Minibinder design against a xylan-binding domain

The target was the carbohydrate binding module xylan-binding domain-containing protein, possibly just one domain of it.

Target sequence: MPFAIVAFDDTQKSVTGTTETEIKYTRFANTVIKWTQMMIVATLWVSGGTGYLKIYIDSETSPRLQFSTTLTSETRFQDTFSIGDLSAGIHTVRVKLVNSGSYVTYNKLLEVYVR

Starting binder, 88 residues: MEERLVERVKKIIEFLEKVPEEAFEIPGVQKELAEKFIRALRYLARRPELINKWTIEVMKATARNLGEEREFGEELLRLIEELERVLQ

Folding the sequences together gives this model.
């Protein structure tokens, strides 16, 4: 079953420092089709340290997926995680950034797919 | 060939922009999803080299998610198939 897109956001966002901060948020419907997987494509880079991009569903406090990098140029990451446990209805994807130190972490591209 | 691909993507965007909120099964939410799809299509119009078999399959799956069993869904799929034929 091919992926459907449920979000696209290529606005550049950044966070400085070690405080985990939500930078993007989107909704998707788990009503017409019961989705089992979500795929995230995102770009991520830093001014220094290790930057993290974390994906949370709804009000969960543990990320379902994270990417990390020490690279200072825009770098593409892609991975999938299970969402087959989600109830029918409307759900949210929350995207947060954080750095290991007093450095900037950047995100520009965000694509969210389901199948 | 890229100019023809961009032209077809723009036609899909124009069609989607005209679908009223009431035409969706779950208004509000699905109109929002349609706007996200439009953002992705605009990106492809700026980067037509990214239009390939995989992105066409994503477009078709997205169209089915938005408009399966809806009148507008059939036309949306037809427009994506026209884009697919240009890619050939």
């Amino acid at each position: 079953m091919p992926f459907a897109i449920v979000a696209f956001d290529d606005t550049q966002k950044s966070v400085t420092g070690t405080t985990e901060t939500e930078i993007k948020y989107t909704r998707f419907a788990n009503t017409v089709i019961k989705w089992t997987q979500m795929m995230i494509v995102a770009t991520l880079w830093v001014s220094g340290g290790t930057g993290y991009l974390k994906i949370y569903i709804d009000s969960e406090t543990s990320p379902r997926l994270q990417f990390s990098t020490t690279l200072t140029s825009e770098t593409r990451f892609q991975d999938t995680f299970s969402i087959g446990d989600l109830s029918a209805g409307i759900h949210t994807v929350r995207v947060k950034l954080v750095n290991s130190g007093s450095y900037v972490t950047y995100n520009k591209l965000l694509e969210v797919y389901v199948r | 060939m890229e100019e023809r691909l961009v032209e077809r993507v723009k036609k899909i965007i124009e069609f989607l922009e005209k679908v009223p909120e009431e035409a969706f099964e779950i208004p509000g939410v699905q109109k929002e999803l349609a706007e996200k799809f439009i953002r992705a299509l605009r990106y492809l119009a700026r980067r037509p080299e990214l239009i390939n078999k995989w992105t066409i399959e994503v477009m078709k799956a997205t169209a089915r998610n938005l408009g399966e069993e809806r009148e507008f869904g059939e036309e949306l799929l037809r427009l994506i198939e026209e884009l697919e034929r240009v890619l050939q």

The site centred on the target's strand residues A4 to F8, together with neighbouring strands and loops, and the binder faced it with helices 2 and 3. All structures and binding outcomes were computed, not measured. Each variant was compared with the parent sequence, the best design up to that point, and mutations always refer to the binder.

1. E32L/E57Q was predicted to impair binding severely. On helix 2, leucine gave up the salt bridge from E32 to target R27, while position 57 on helix 3 grazed target P2 and F3 as before. The lost charge pair was the likelier cause, though the mutations were not separated.

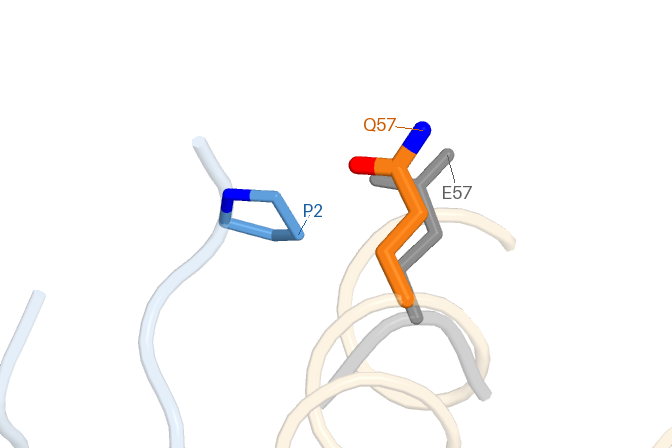
E57Q near target P2, with the old side chain gray, the new one orange and target residues blue. Here and below, any dashes link polar atoms that lie close in one sampled model; only those that persist from model to model count as bonds in the text.

2. T62S left predicted affinity about the same. On helix 3, T62 had rested against target I5 and hydrogen-bonded to its backbone, whereas serine made no lasting contact. The binder also took a different pose, so the tie said little about the original site, and the parent sequence stayed.

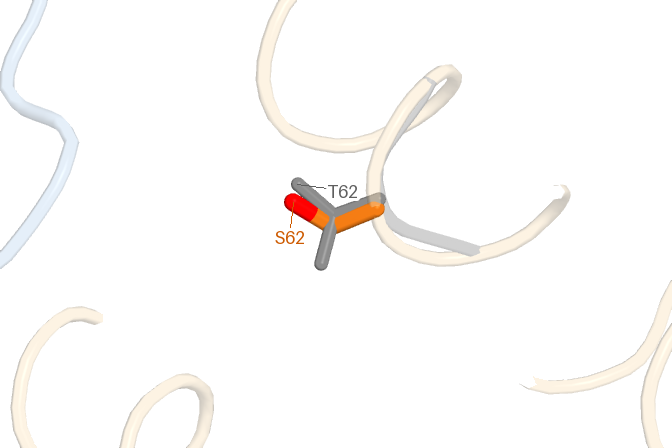
T62S, with the old binder laid onto the new pose and no target residue close enough to draw.

3. I26V/L33Y ranked far lower. Loop position 26 brushed target T31 with either side chain. On helix 2, tyrosine kept the leucine's contact with target V6, reached F28 and A29, and hydrogen-bonded to the A29 backbone. These added contacts did not explain the decline.

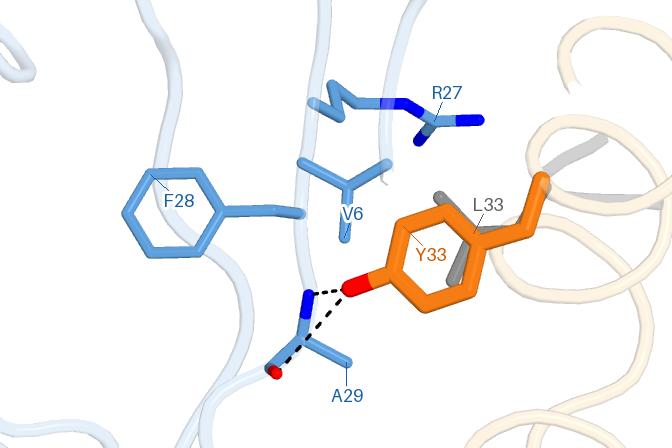
L33Y with target V6, R27, F28 and A29.

4. A61S came out behind in the prediction. Like the alanine, this helix 3 serine lay against target P2 and A4, and it added a hydrogen bond to the P2 backbone. The contacts gave no clear reason for the setback.

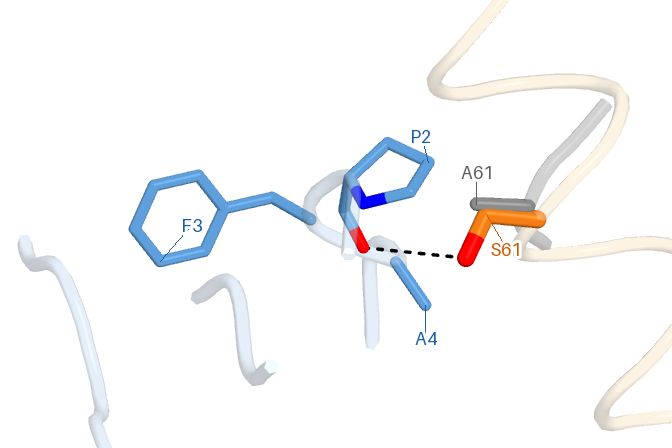
A61S beside target P2, F3 and A4.

5. R46E ranked level with the parent sequence and was not kept. The charge reversal on helix 2 removed a salt bridge to target D10, suggesting that this pair contributed little, as is common for charges exposed to water.

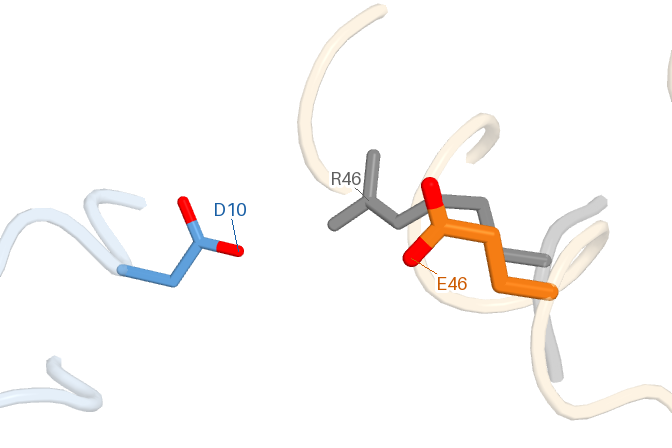
R46E and target D10.

6. With E32Q/V58A, predicted affinity decreased sharply. E32 had paired with target R27, and V58 on helix 3 had leaned on target Y113. The variant removed a charge and trimmed a hydrophobic side chain, but it could not be placed reliably, and either change might have been responsible.

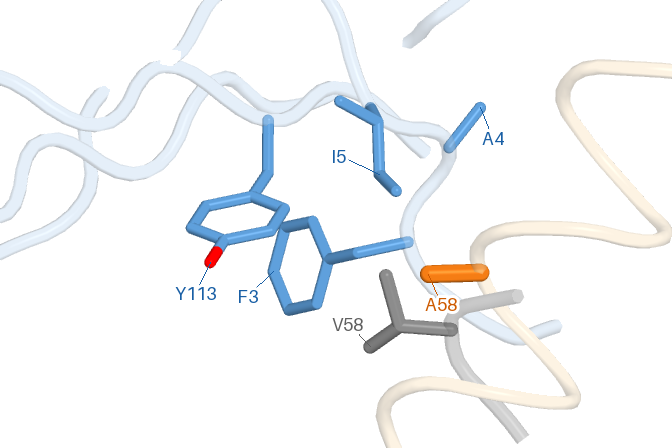
V58A with target F3, A4, I5 and Y113.

7. K36L was predicted to weaken binding greatly. The helix 2 lysine had lain against target A7, and the leucine variant yielded no trustworthy pose. A branched, purely nonpolar side chain may have been a poor match for a strand with backbone groups available for hydrogen bonding.

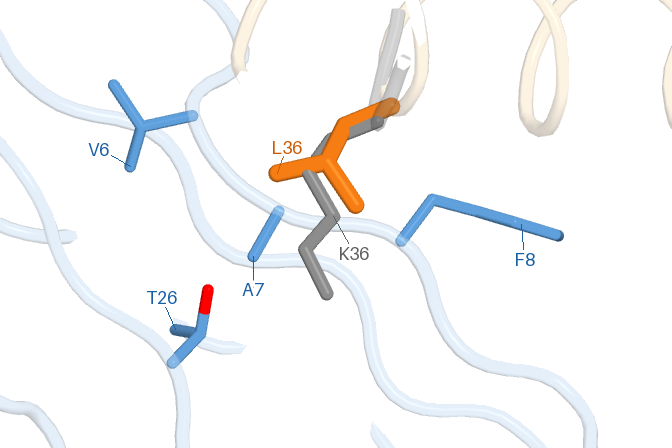
K36L near target V6, A7, F8 and T26.

8. Y43I/N65V came out far behind in the prediction. Y43 on helix 2 had contacted target F8, and N65 on helix 3 had contacted target W35. Both replacements were beta-branched, a shape that helices tend to disfavour, but the variant's placement was too uncertain to identify a cause.

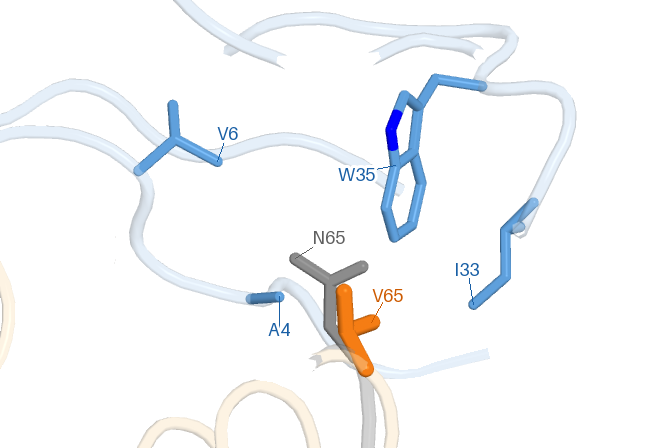
N65V, laid onto the earlier design's pose, with target A4, V6, I33 and W35.

9. E57A/G67A ranked much lower. Both positions lay on helix 3, where E57 had only skimmed target P2 and F3 and G67 had no persistent partner. No reliable pose emerged, and such marginal contacts did not account for the result. Glycine near a helix end can permit a turn that alanine strains, which was one possible explanation.

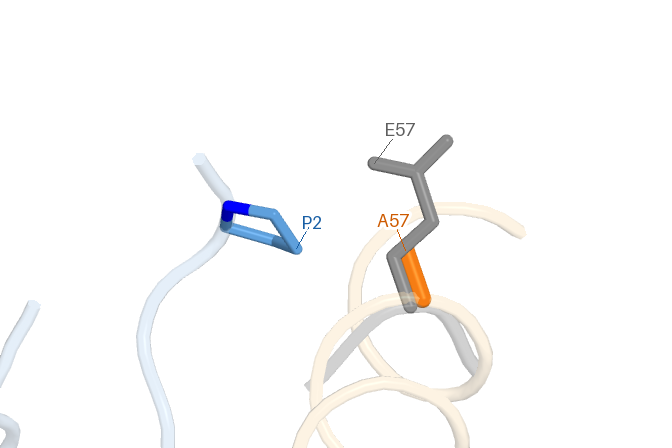
E57A, laid onto the earlier design's pose, near target P2.

10. E32D/N65S was predicted to impair binding. Serine still touched target W35, and binder K36 gained a hydrogen bond to target T26, but the shorter aspartate lost the salt bridge to target R27. This suggested that reach mattered as well as charge, although the serine could have contributed.

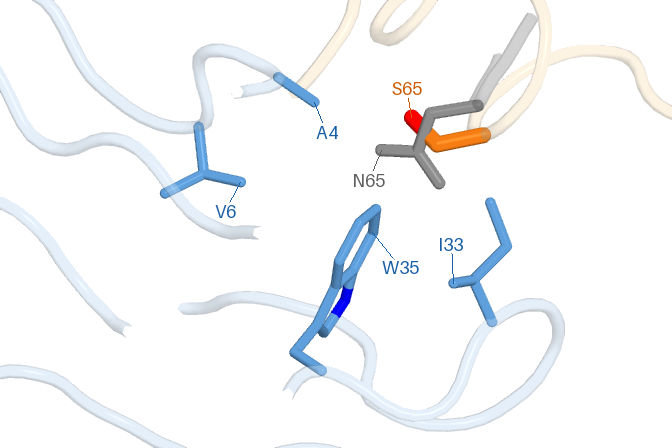
N65S with target A4, V6, I33 and W35.

11. A40Y/R64E was predicted to improve binding and became the parent sequence. On helix 2, alanine had touched only target F8, while tyrosine spanned I5 and F8. Binder V58 also reached target I5, and K36 hydrogen-bonded to target T26. Position 64 on helix 3 had no stable partner before or after. Fuller coverage of the hydrophobic patch plausibly drove the gain, though the charge reversal could have helped.

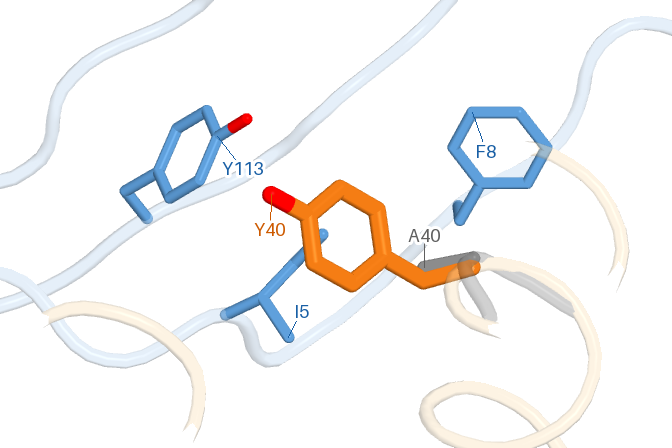
A40Y with target I5, F8 and Y113.

12. For E35K/T62S, predicted affinity decreased. Position 35 on helix 2 formed no lasting target contact with either charge. Serine kept the hydrogen bond to the target I5 backbone but lost the threonine's nonpolar contact with that residue. The missing methyl group may have mattered here, but the accompanying mutation and the earlier tie for T62S left this uncertain.

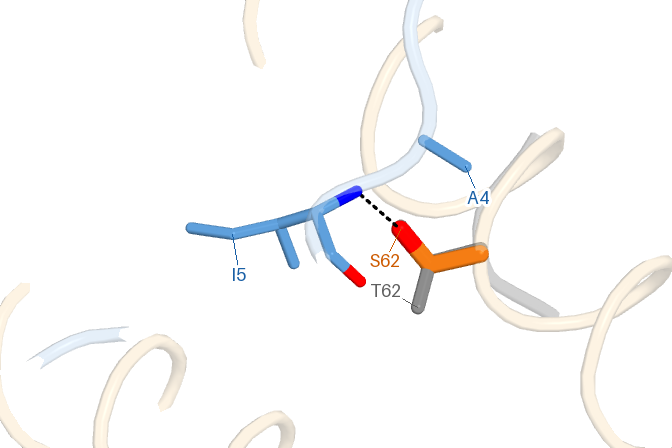
T62S beside target A4 and I5.

13. A61S, now in the A40Y/R64E background, made no appreciable difference to the ranking and was not adopted. Serine retained target A4 but lost P2, while binder W54 picked up target F3. That contact may have compensated, and the contrast with variant 4 suggested that the effect depended on context.

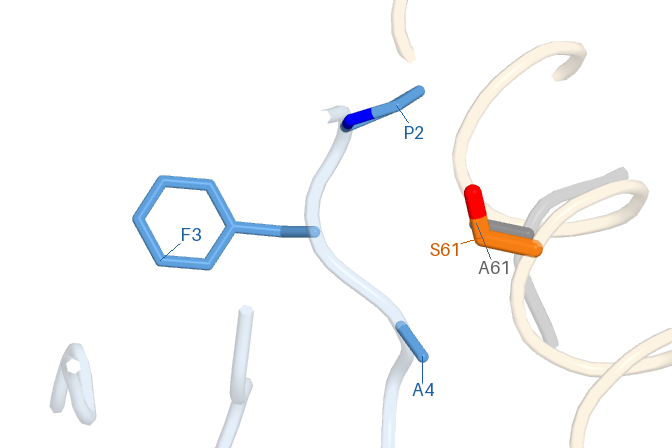
A61S with target P2, F3 and A4.

14. T62Q ranked far below the parent sequence, and no dependable pose was found. Threonine had offered target I5 both a hydroxyl for its backbone and a nonpolar contact. Glutamine was probably too long for such a close approach to the strand.

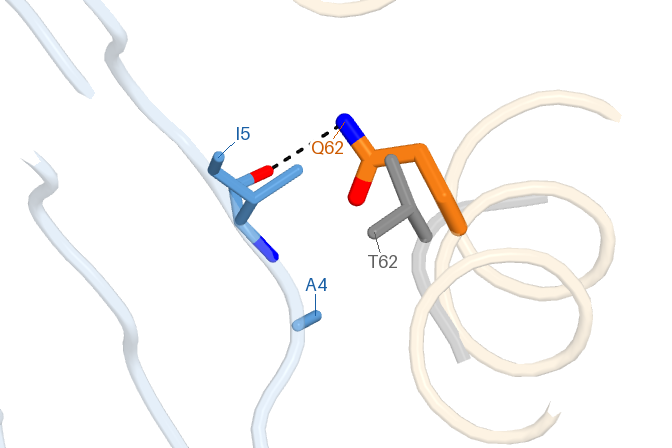
T62Q near target A4 and I5.

15. Y43K/E68D came out behind in the prediction. Lysine still lay along target F8 and added a salt bridge to target E111, while the loop aspartate lost the glutamate's faint contact with target I33. The new charge pair may not have repaid the loss of an aromatic ring beside F8, but neither mutation was tested alone.

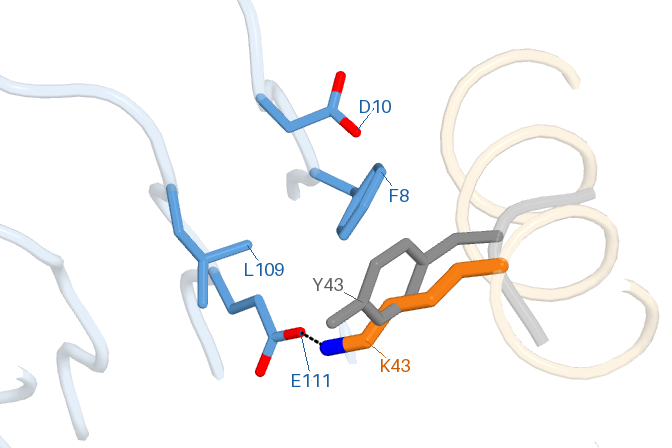
Y43K with target F8, D10, L109 and E111.

16. With K36N, predicted affinity increased, and the mutation joined the parent sequence. Lysine had contacted target A7 and hydrogen-bonded to T26. Asparagine gave up T26, sat against both V6 and A7, and hydrogen-bonded to the F8 backbone, as did binder R39. A short amide appeared well suited to the strand's backbone, offering bonds that leucine could not.

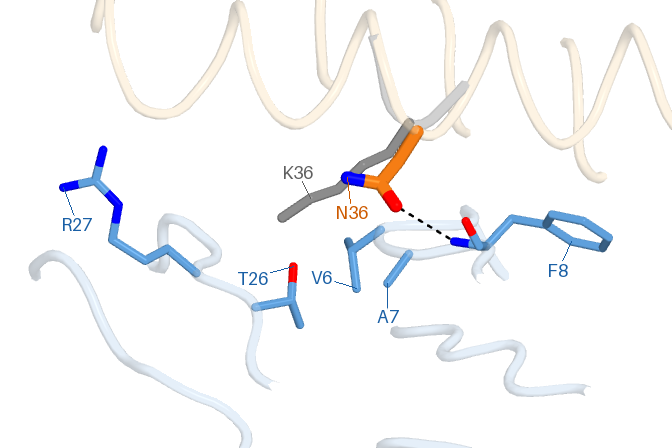
K36N with target V6, A7, F8, T26 and R27.

17. N36Q/F37I ranked lower. Glutamine kept target A7 and the bond to the F8 backbone, and it added a bond to T26, but it lost V6. Neighbouring position 37 grazed target I5 either way, and binder V29 lost its contact with target F28. The longer amide may have loosened the fit, although F37I could also have done so.

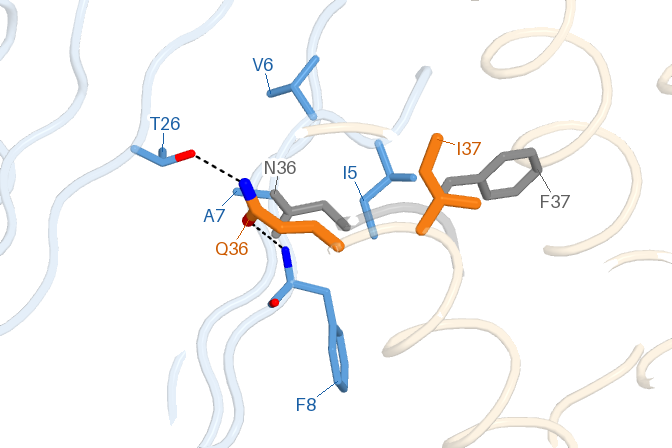
N36Q/F37I with target I5, V6, A7, F8 and T26.

18. E57G had no clear effect on predicted binding and was not carried forward. Glycine skimmed target P2 and F3 just as glutamate had. The side chain seemed dispensable in this background, which cast suspicion on the partner mutations in variants 1 and 9.

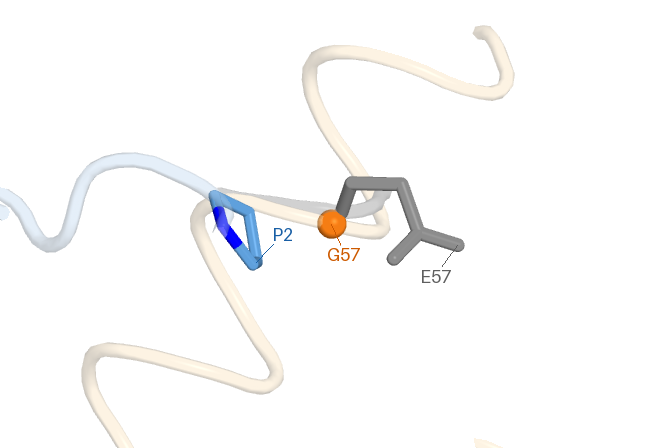
E57G near target P2.

19. N65H came out even in the prediction, leaving the parent sequence unchanged. Histidine lay against target W35 as asparagine had, suggesting that either flat, polar group could serve beside the tryptophan ring.

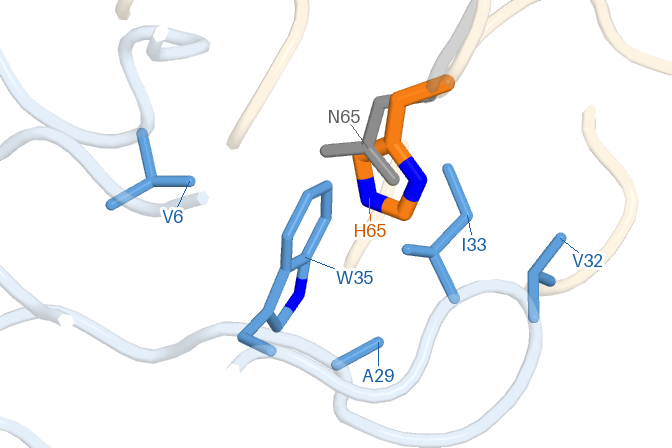
N65H with target V6, A29, V32, I33 and W35.

The best design overall carried K36N/A40Y/R64E. It ranked far higher than the starting binder, and its interface was predicted with confidence.

Final sequence: MEERLVERVKKIIEFLEKVPEEAFEIPGVQKELAENFIRYLRYLARRPELINKWTIEVMKATAENLGEEREFGEELLRLIEELERVLQ

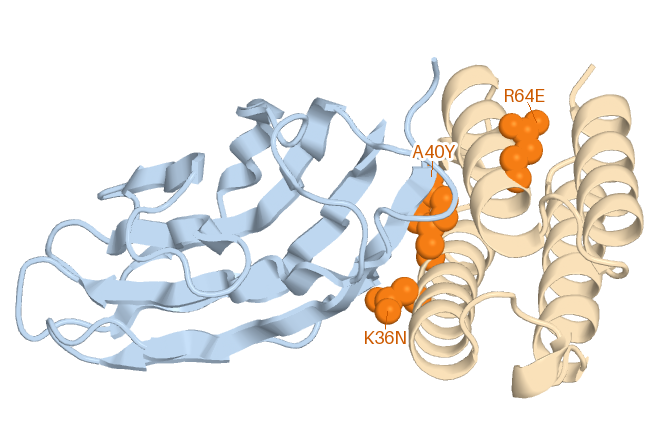
The whole final complex, with the target pale blue, the binder pale orange and side chains that differ from the start as orange spheres.

The predictions favoured a binder that covered the hydrophobic side chains from target A4 to F8 while hydrogen-bonding to the backbone of that strand. On binder helix 2, this meant a short amide at 36, supported by R39, and aromatic rings at 40 and 43 against target F8. On helix 3, it meant the compact T62 at target I5, with V58 alongside and alanine as the safer choice at 61. Binder E32, paired with target R27, appeared worth keeping, since every variant replacing it ranked lower, though each carried a second mutation. Binder V29, L33 and W54 supplied further hydrophobic contacts, but their individual contributions were not established.

Binder positions 46, 57 and 65 each tolerated a substitution without a predicted gain. The clearest changes to avoid were leucine at 36 and glutamine at 62. Extra hydrogen bonds or salt bridges did not reliably raise predicted affinity, and the favoured designs combined close nonpolar packing with polar groups sized to reach the target's backbone.